# Tuning a nanobody against a GYD domain protein

The target was a GYD domain-containing protein from Chloroflexota.

Target sequence: MMATYLVLVKMTGGGAGVDSEPMKDAIAGGAPKSRKLIEQHGGKLIEIYLTMGQFDGAAIVEFPDDLSCTQAMLAWSEFGVHTETLRAYPEEEWGAIAAGI

Starting nanobody, numbered sequentially along the chain: QVQLQESGGGLVQPGGSLRLSCAASGRTLSRYAASWFRQAPGKEREFVAVAGRLSDFTFYADSVQGRFTVSRDDAKNTVYLQMNSLKPEDTAVYYCAIGNLSWGNPKVKYWGQGTQVTVSA

Co-folded model of the target and the binder:
């Protein structure tokens, strides 16, 4: 059974000055490379988004355990991103959570 | 100032193999992702392959997937491209490059000088 994570992404690269190049790179093919990296670590990329605000992207991913997710997120940082990873529970899992309160 | 020098290019028959090498000056390779690009006459330079510096991440253009393998030896400050099952359409000048990744895409900081690969009967 795979665990679900919500990953909030912020670009850390950019060099001197502000430009749109990292966003263009995300649009121009970043998702396939991110998908491959996630799959290399035993995960599955469910959805990925460009976002507006304090984060530049968000992804819904699945991994078999926290260790594999951690390894993938650290490897993903090489892509010029910083991530904040939240263990997430899809709505179909909420009944079990509620039963144990 | 970083210098990259490719070697190993040449003339090869279709179906043959070549191994390109790219030596970086100093001990700079370990700081960067390494990639290969190629440019055929009259065409734009195109991405071939990339190897990440921190992980085992590699990624290949569709046209070379399964035939080419990129690798790096940071102790020797060298990156390699093993090219198997070569086709006439692989004919190009091949460039190594180093730089950072942006969403896995190479952002080239330094280019090599290039080495010619020609595949013809």
């Amino acid at each position: 059974m795979m665990a679900t994570y919500l990953v909030l992404v912020k670009m850390t690269g950019g060099g001197a000055g502000v430009d749109s190049e990292p966003m263009k790179d995300a649009i121009a093919g970043g998702a396939p490379k991110s998908r491959k990296l996630i799959e290399q670590h035993g995960g599955k990329l469910i959805e990925i988004y460009l976002t507006m605000g304090q984060f530049d992207g968000a992804a819904i991913v699945e991994f078999p355990d926290d260790l594999s997710c951690t390894q993938a997120m650290l490897a993903w940082s090489e892509f010029g991103v910083h991530t904040e990873t939240l263990r997430a529970y899809p709505e179909e899992e909420w009944g079990a959570i509620a039963a144990g309160i | 100032q970083v210098q990259l020098q490719e070697s190993g290019g040449g003339l090869v028959q279709p179906g043959g193999s070549l191994r390109l090498s790219c030596a970086a000056s100093g001990r700079t390779l370990s700081r960067y992702a390494a990639s290969w690009f190629r440019q055929a006459p009259g065409k734009e330079r195109e991405f071939v392959a990339v190897a990440g510096r921190l992980s085992d991440f590699t990624f290949y253009a569709d046209s070379v997937q399964g035939r080419f393998t990129v690798s790096r030896d940071d102790a020797k400050n060298t990156v390699y491209l093993q090219m198997n099952s070569l086709k006439p359409e692989d004919t190009a000048v091949y460039y190594c490059a180093i730089g950072n990744l942006s969403w896995g895409n190479p952002k080239v900081k330094y280019w090599g000088q290039g080495t010619q690969v020609t595949v013809s009967a």

All structures, and all judgments of whether binding rose, fell or held steady, were computed rather than measured.

## Step 1: G52Y and L101V

G52 in the binder's CDR2 grazed the target's E78, while L101 in CDR3 rested against E78 and F79. Together, G52Y and L101V yielded a looser predicted binder. Y52 reached both target residues, but V101 kept only F79, and the binder's S102 and W103 lost touch with the target's D25. The added bulk may have unsettled CDR3, or valine may have been too short.

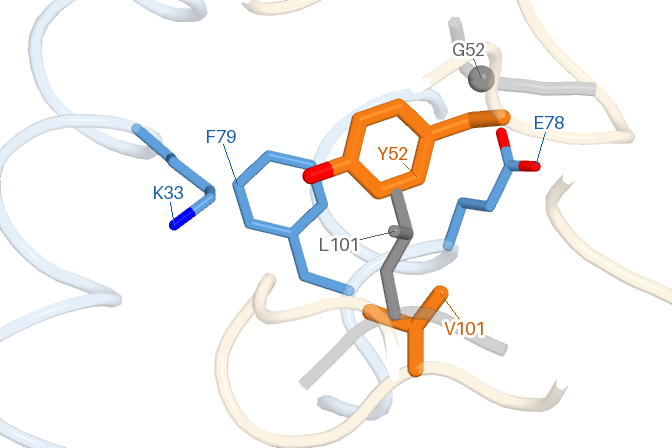
G52Y and L101V beside the target's K33, E78 and F79, with old side chains gray, new ones orange and target residues blue. Each close-up shows one of several predicted models, with close polar atoms joined by dashes; the description keeps to bonds found in a majority of the models.

## Step 2: T58N, S102K and N105Y

The binder's T58 brushed the target's K36 and Q40, S102 hydrogen-bonded to D25, and N105 to K33 and the D25 backbone. T58N, S102K and N105Y were expected to lower affinity sharply. No reliable complex emerged, perhaps because longer side chains could not reproduce those close polar contacts.

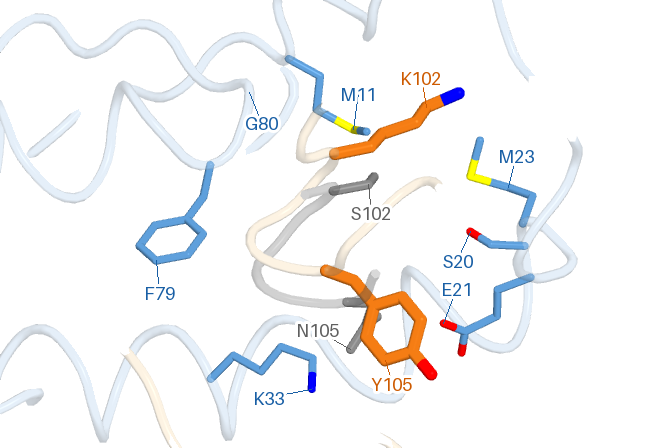
S102K and N105Y near the target's E21, M23 and K33.

## Step 3: F59W and N100K

F59 in CDR2 lay against the target's helical K33 and K36, while N100 in CDR3 had no stable partner. Our calculations indicated that F59W with N100K favored complex formation, making this the incumbent. W59 extended to the target's P32, and the binder's D56 and T58 gained hydrogen bonds to Q40 and K36. K100 made no lasting contact, so the broader ring was the likelier contributor, though it was not tested alone.

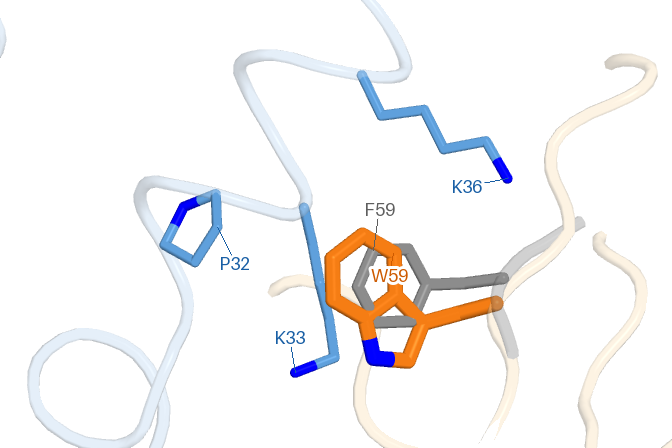
F59W against the target's P32, K33 and K36.

## Step 4: R31K and S102K

R31 in CDR1 had no lasting contact, and S102 still bonded to the target's D25. With R31K and S102K, predicted target engagement fell below the incumbent's. K31 remained unengaged, while K102 bonded to the backbone of the target's T12 instead of pairing with D25, apparently a poor trade.

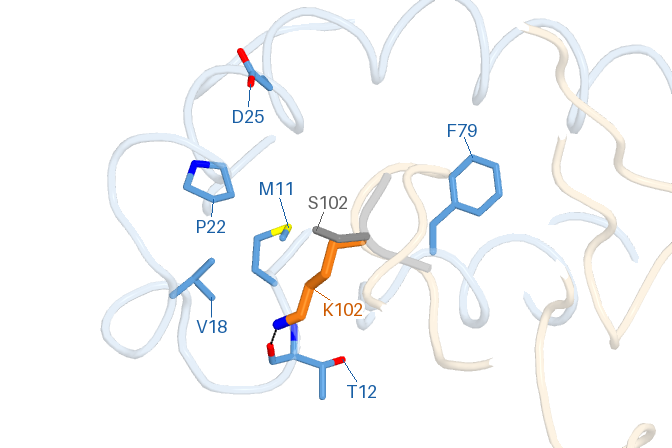
S102K among the target's T12, P22 and D25.

## Step 5: F57T and L101H

The binder's F57 sat against the target's K33, L37 and F79, and L101 against E78 and F79. Set against the incumbent, the F57T and L101H variant was far inferior in predicted binding. It could not be placed reliably, plausibly because both substitutions put polar groups against largely hydrophobic surface.

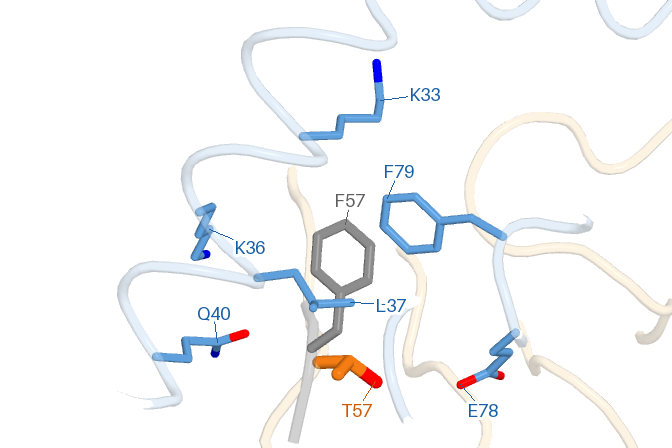
F57T, laid onto the earlier pose, near the target's K33, L37 and F79.

## Step 6: L54P and F57N

L54 in CDR2 touched the target's E78 and bonded to it through the backbone, while F57 covered L37 and F79. L54P with F57N yielded a much looser predicted binder, with no dependable pose. Proline lacks a backbone NH to offer E78, and asparagine probably could not replace the ring's packing.

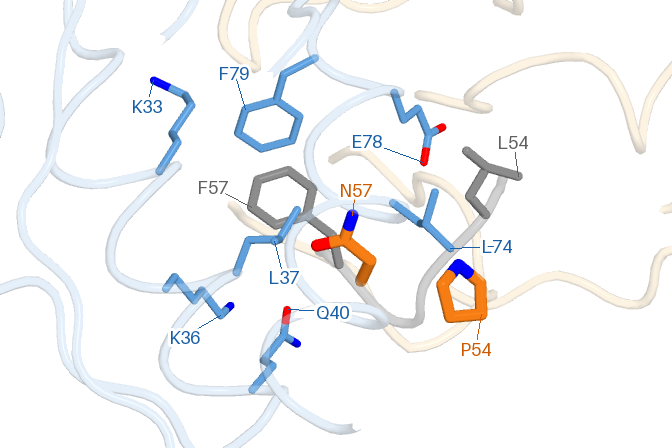
L54P and F57N, laid onto the earlier pose, near the target's L37, E78 and F79.

## Step 7: G52S, F57W and S102R

The binder's G52 skimmed the target's E78, F57 met K33, L37 and F79, and S102 bonded to D25. G52S, F57W and S102R were expected to raise affinity, and joined F59W and N100K in the incumbent.

The pose shifted. S52 still only grazed E78, but W57 kept the old ring's partners, added K36 and hydrogen-bonded to the K33 backbone. R102 formed a salt bridge with the target's D19, bonded to the E21 backbone and touched M23. The binder's W103 gained I27 and L50, and framework residue F37 met S20. Tryptophan's larger ring and arginine's long, charged reach both seemed to suit these surfaces, though neither was isolated.

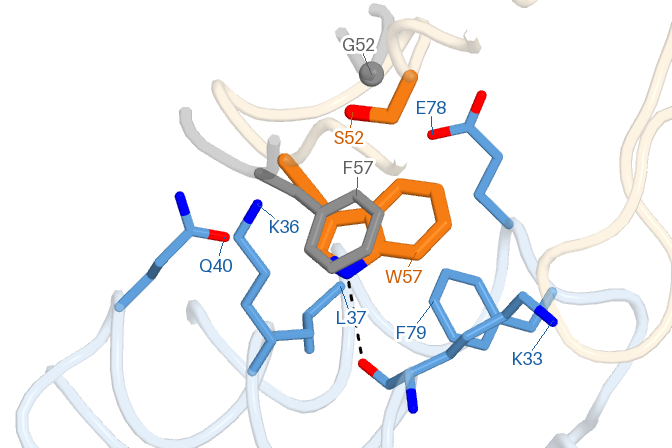
G52S and F57W near the target's K33, L37, E78 and F79.

## Step 8: A33H, R102I and W103M

A33 in CDR1 brushed the target's E78, R102 paired with D19, and W103 nestled among M11, A26, I27 and L50. Our calculations indicated that A33H, R102I and W103M strongly disfavored complex formation. No trustworthy pose remained, probably reflecting the joint loss of a charge pair and a large hydrophobic anchor.

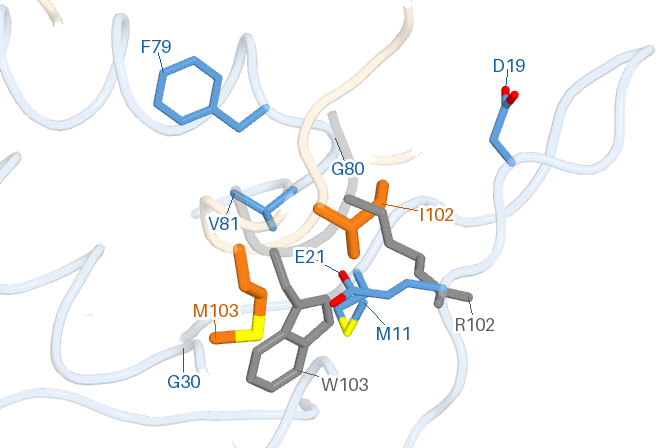
R102I and W103M near the target's M11, D19 and F79.

## Step 9: L101G and W103Y

The binder's L101 covered the target's E78 and F79, while W103 filled its hydrophobic site and bonded backbone to backbone with F79. L101G and W103Y greatly reduced predicted engagement. The complex became uncertain, perhaps because glycine removed packing and tyrosine brought a hydroxyl into nonpolar surroundings.

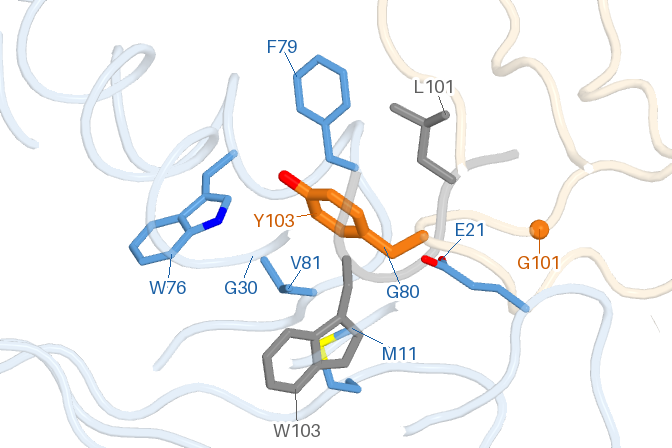
L101G and W103Y near the target's M11, W76 and F79.

## Step 10: L101E, G104L and N105D

In CDR3, L101 leaned on the target's E78 and F79, G104 grazed K33 and F79, and N105 bonded to E21 and K33. The L101E, G104L and N105D variant bound far more weakly than the incumbent in the calculations.

In a shifted pose, E101 formed a salt bridge with the target's K33 and kept F79, while L104 and D105 both met M11. The binder's R53 and L54 lost their backbone bonds to E78. The new charge pair apparently could not compensate for dislodging CDR2.

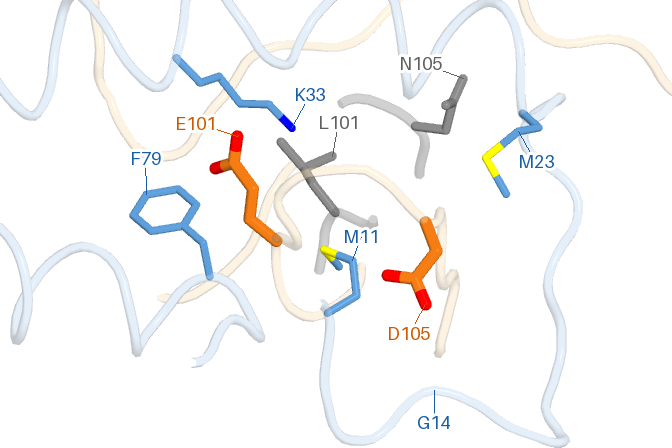
L101E and N105D, with the old binder laid onto the new pose, near the target's M11, K33 and F79.

## Step 11: W59F and K107S

The binder's W59 spanned the target's P32, K33 and K36, and K107 ran along loop residues G14, G15 and G17 while pairing with D19. W59F and K107S yielded a much looser predicted binder that could not be positioned with confidence. Phenylalanine had supported a pose at the start, which cast more suspicion on losing lysine's length and charge.

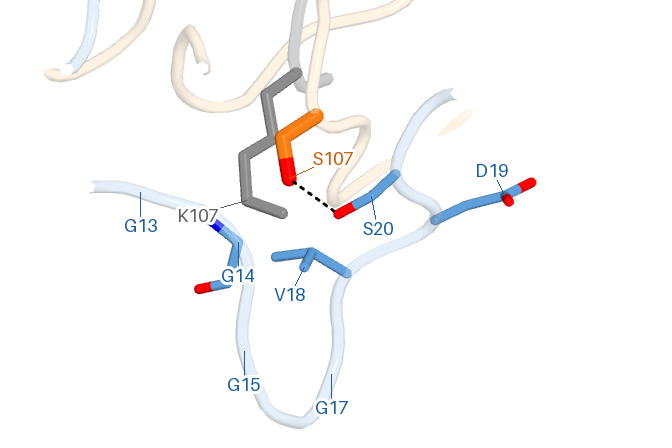
K107S beside the target's G14, G15, G17 and D19.

## Step 12: S55M, W57F and G104D

The binder's S55 skimmed the target's L37, H41, A75 and E78, W57 lay across K33, K36, L37 and F79, and G104 brushed K33 and F79. S55M, W57F and G104D were expected to cut affinity severely. No firm pose was found. Since earlier designs had accommodated F57, crowding at the two small positions seemed the likelier cause.

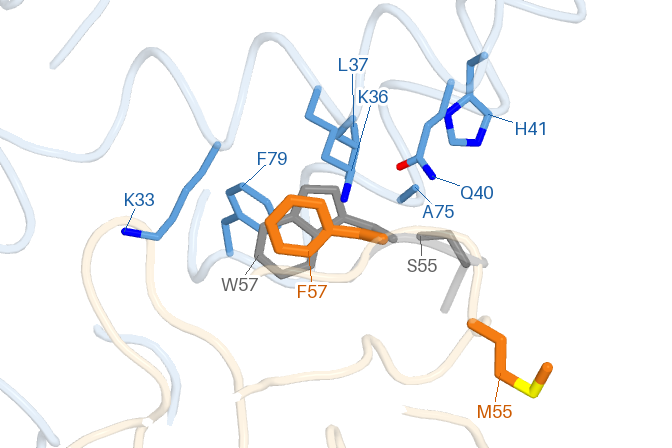
S55M and W57F, laid onto the earlier pose, near the target's L37, H41 and F79.

## Step 13: W57Q, R102E and W103S

The binder's W57 and W103 flanked the target's F79, and R102 paired with D19. Our calculations indicated that W57Q, R102E and W103S heavily disfavored the complex. Its geometry was left unresolved, plausibly because both rings were gone and glutamate would repel the target's acidic D19 and E21.

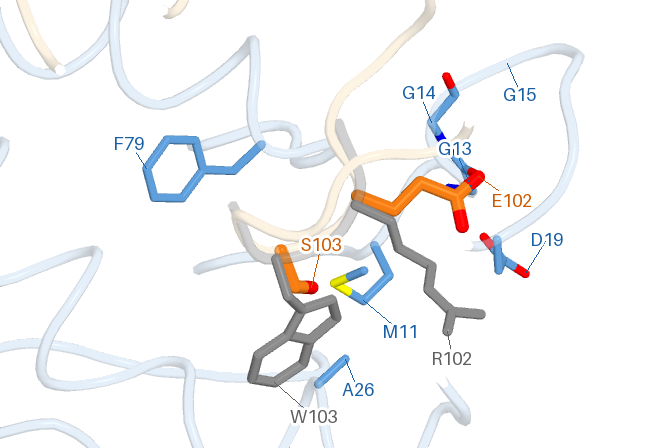
R102E and W103S, laid onto the earlier pose, near the target's M11, D19 and A26.

## Step 14: R102K and N105Y

The binder's R102 engaged the target's D19, E21 and M23, and N105 linked E21 and K33. With R102K and N105Y, predicted engagement dropped steeply. As with this pair in step 2, no reliable pose appeared. K102 without Y105 had retained one in step 4, hinting that tyrosine fitted poorly, although lysine also offers fewer hydrogen bond donors than arginine.

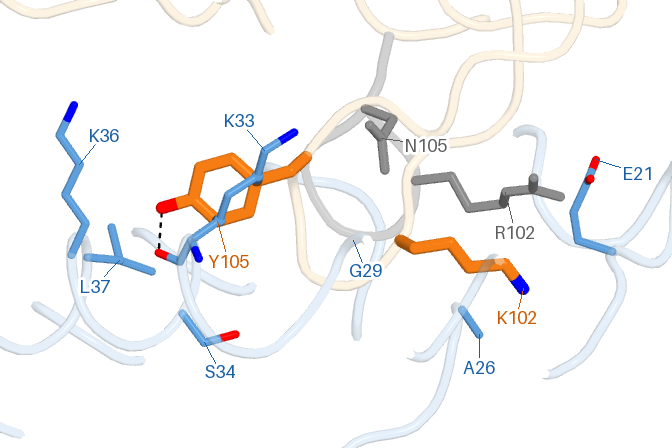
R102K and N105Y near the target's E21, A26 and K33.

## Step 15: W57F, K100R and W103F

The binder's W57 bonded to the target's K33 backbone, K100 touched G14, and W103 reached M11, A26, I27 and L50. Against the incumbent, the W57F, K100R and W103F variant was inferior in predicted binding.

R100 kept G14. F57 preserved the packing but lacked the ring NH for the hydrogen bond, and F103 traded the target's L50 for M23. The binder's T58 also lost a bond to K36. Phenylalanine seemed a workable but less complete fit at both sites.

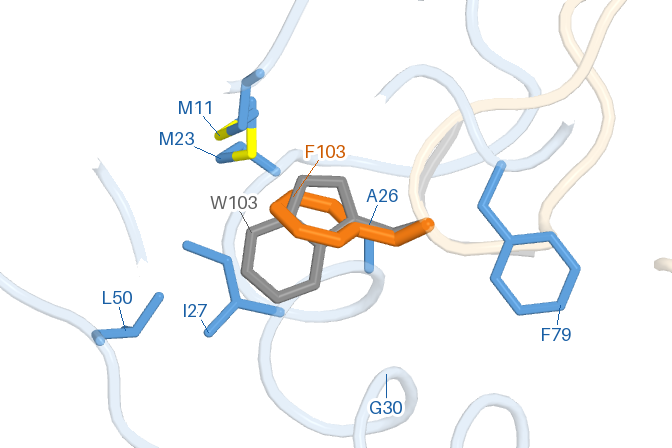
W103F among the target's M11, M23, I27 and L50.

## Step 16: D56W, G104N and P106G

The binder's D56 grazed the target's Q40, G104 skimmed K33 and F79, and P106 rested on S20 and bonded to it through the backbone. D56W, G104N and P106G yielded a far looser predicted binder. Its placement was uncertain, perhaps because moving the glycine and removing the proline reshaped CDR3.

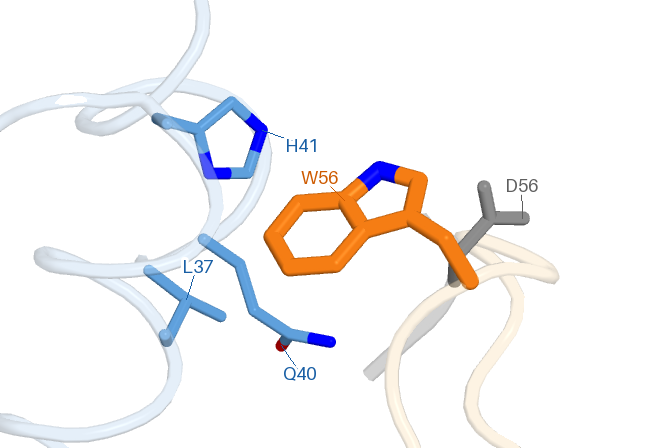
D56W, laid onto the earlier pose, near the target's L37, Q40 and H41.

## Step 17: R102P and G104D

The binder's R102 held the target's D19, and G104 lay close to K33 and F79. R102P with G104D was expected to weaken affinity greatly. No convincing pose survived. Proline removed the salt bridge, and both substitutions probably constrained the backbone around the binder's W103.

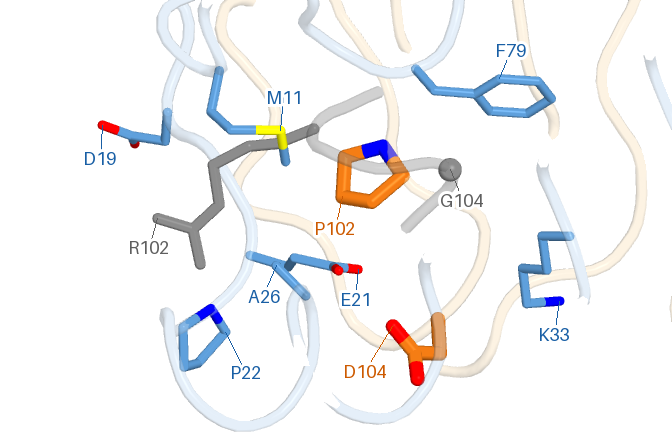
R102P and G104D near the target's D19, K33 and F79.

## Step 18: K107H and V108Y

The binder's K107 followed the target's glycine-rich loop to D19, and V108 bonded backbone to backbone with V18. Our calculations indicated that K107H and V108Y strongly disfavored binding, leaving no dependable pose. Histidine, shorter and mostly neutral, was unlikely to sustain the salt bridge, and tyrosine may have crowded the loop.

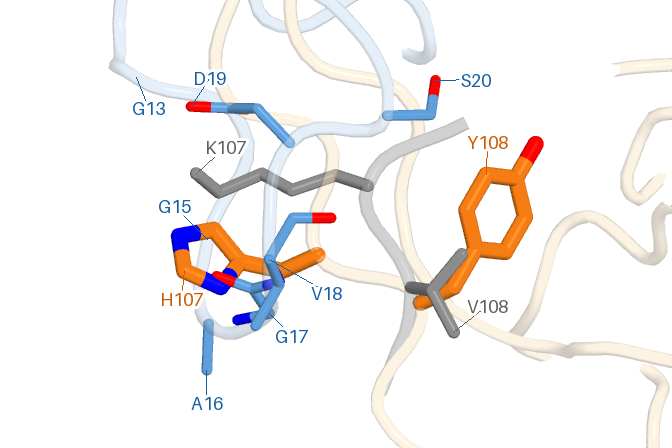
K107H and V108Y, laid onto the earlier pose, beside the target's G17, V18 and D19.

## Step 19: S55K and L101I

The binder's S55 sat lightly against the target's L37, H41, A75 and E78, and L101 against E78 and F79. S55K and L101I left predicted engagement far below the incumbent's. The pose was again unreliable. Lysine may have been too large, or isoleucine's branching awkward, but the contacts did not settle which.

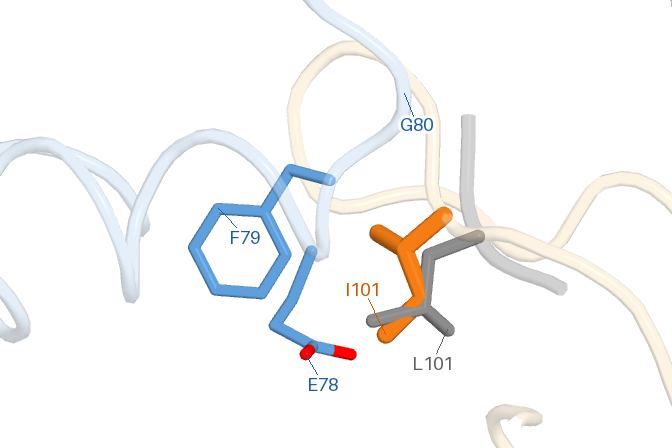
L101I beside the target's E78, F79 and G80.

## What this target wants

The best design came from step 7 and carried G52S, F57W, F59W, N100K and S102R. It had a confidently modelled interface and was predicted to bind far better than the start.

Final sequence: QVQLQESGGGLVQPGGSLRLSCAASGRTLSRYAASWFRQAPGKEREFVAVASRLSDWTWYADSVQGRFTVSRDDAKNTVYLQMNSLKPEDTAVYYCAIGKLRWGNPKVKYWGQGTQVTVSA

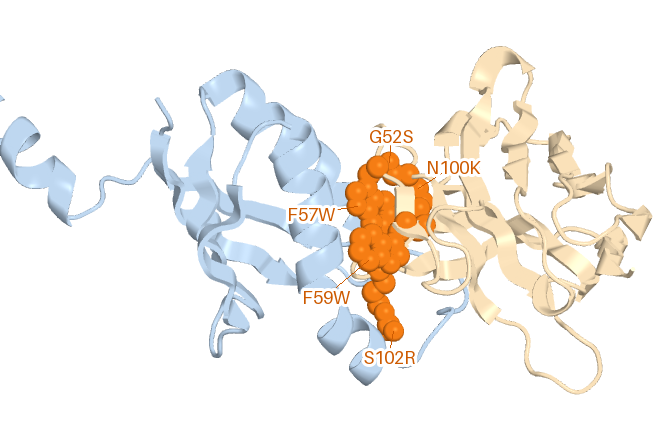
The final complex, with the target pale blue, the binder pale orange and side chains that differ from the start as orange spheres.

The predictions favored broad aromatics in CDR2, with W57 and W59 covering the target's helix from P32 to L37, and the backbone of the binder's R53 and L54 free to bond to E78. In CDR3, they favored leucine at 101 against the target's F79 and tryptophan at 103 among M11, A26, I27 and L50.

The target's acidic, glycine-rich loop was best matched by long, positive side chains, R102 and K107, both pairing with D19. The binder's N105 added a compact polar link to E21 and K33, while P106 and V108 held the loop through backbone bonds.

The predictions disfavored variants with smaller or polar replacements for the hydrophobic anchors, lost charge at binder positions 102 or 107, or extra bulk at 55, 104 or 105. Because every step combined substitutions, these preferences remained inferences for any single position.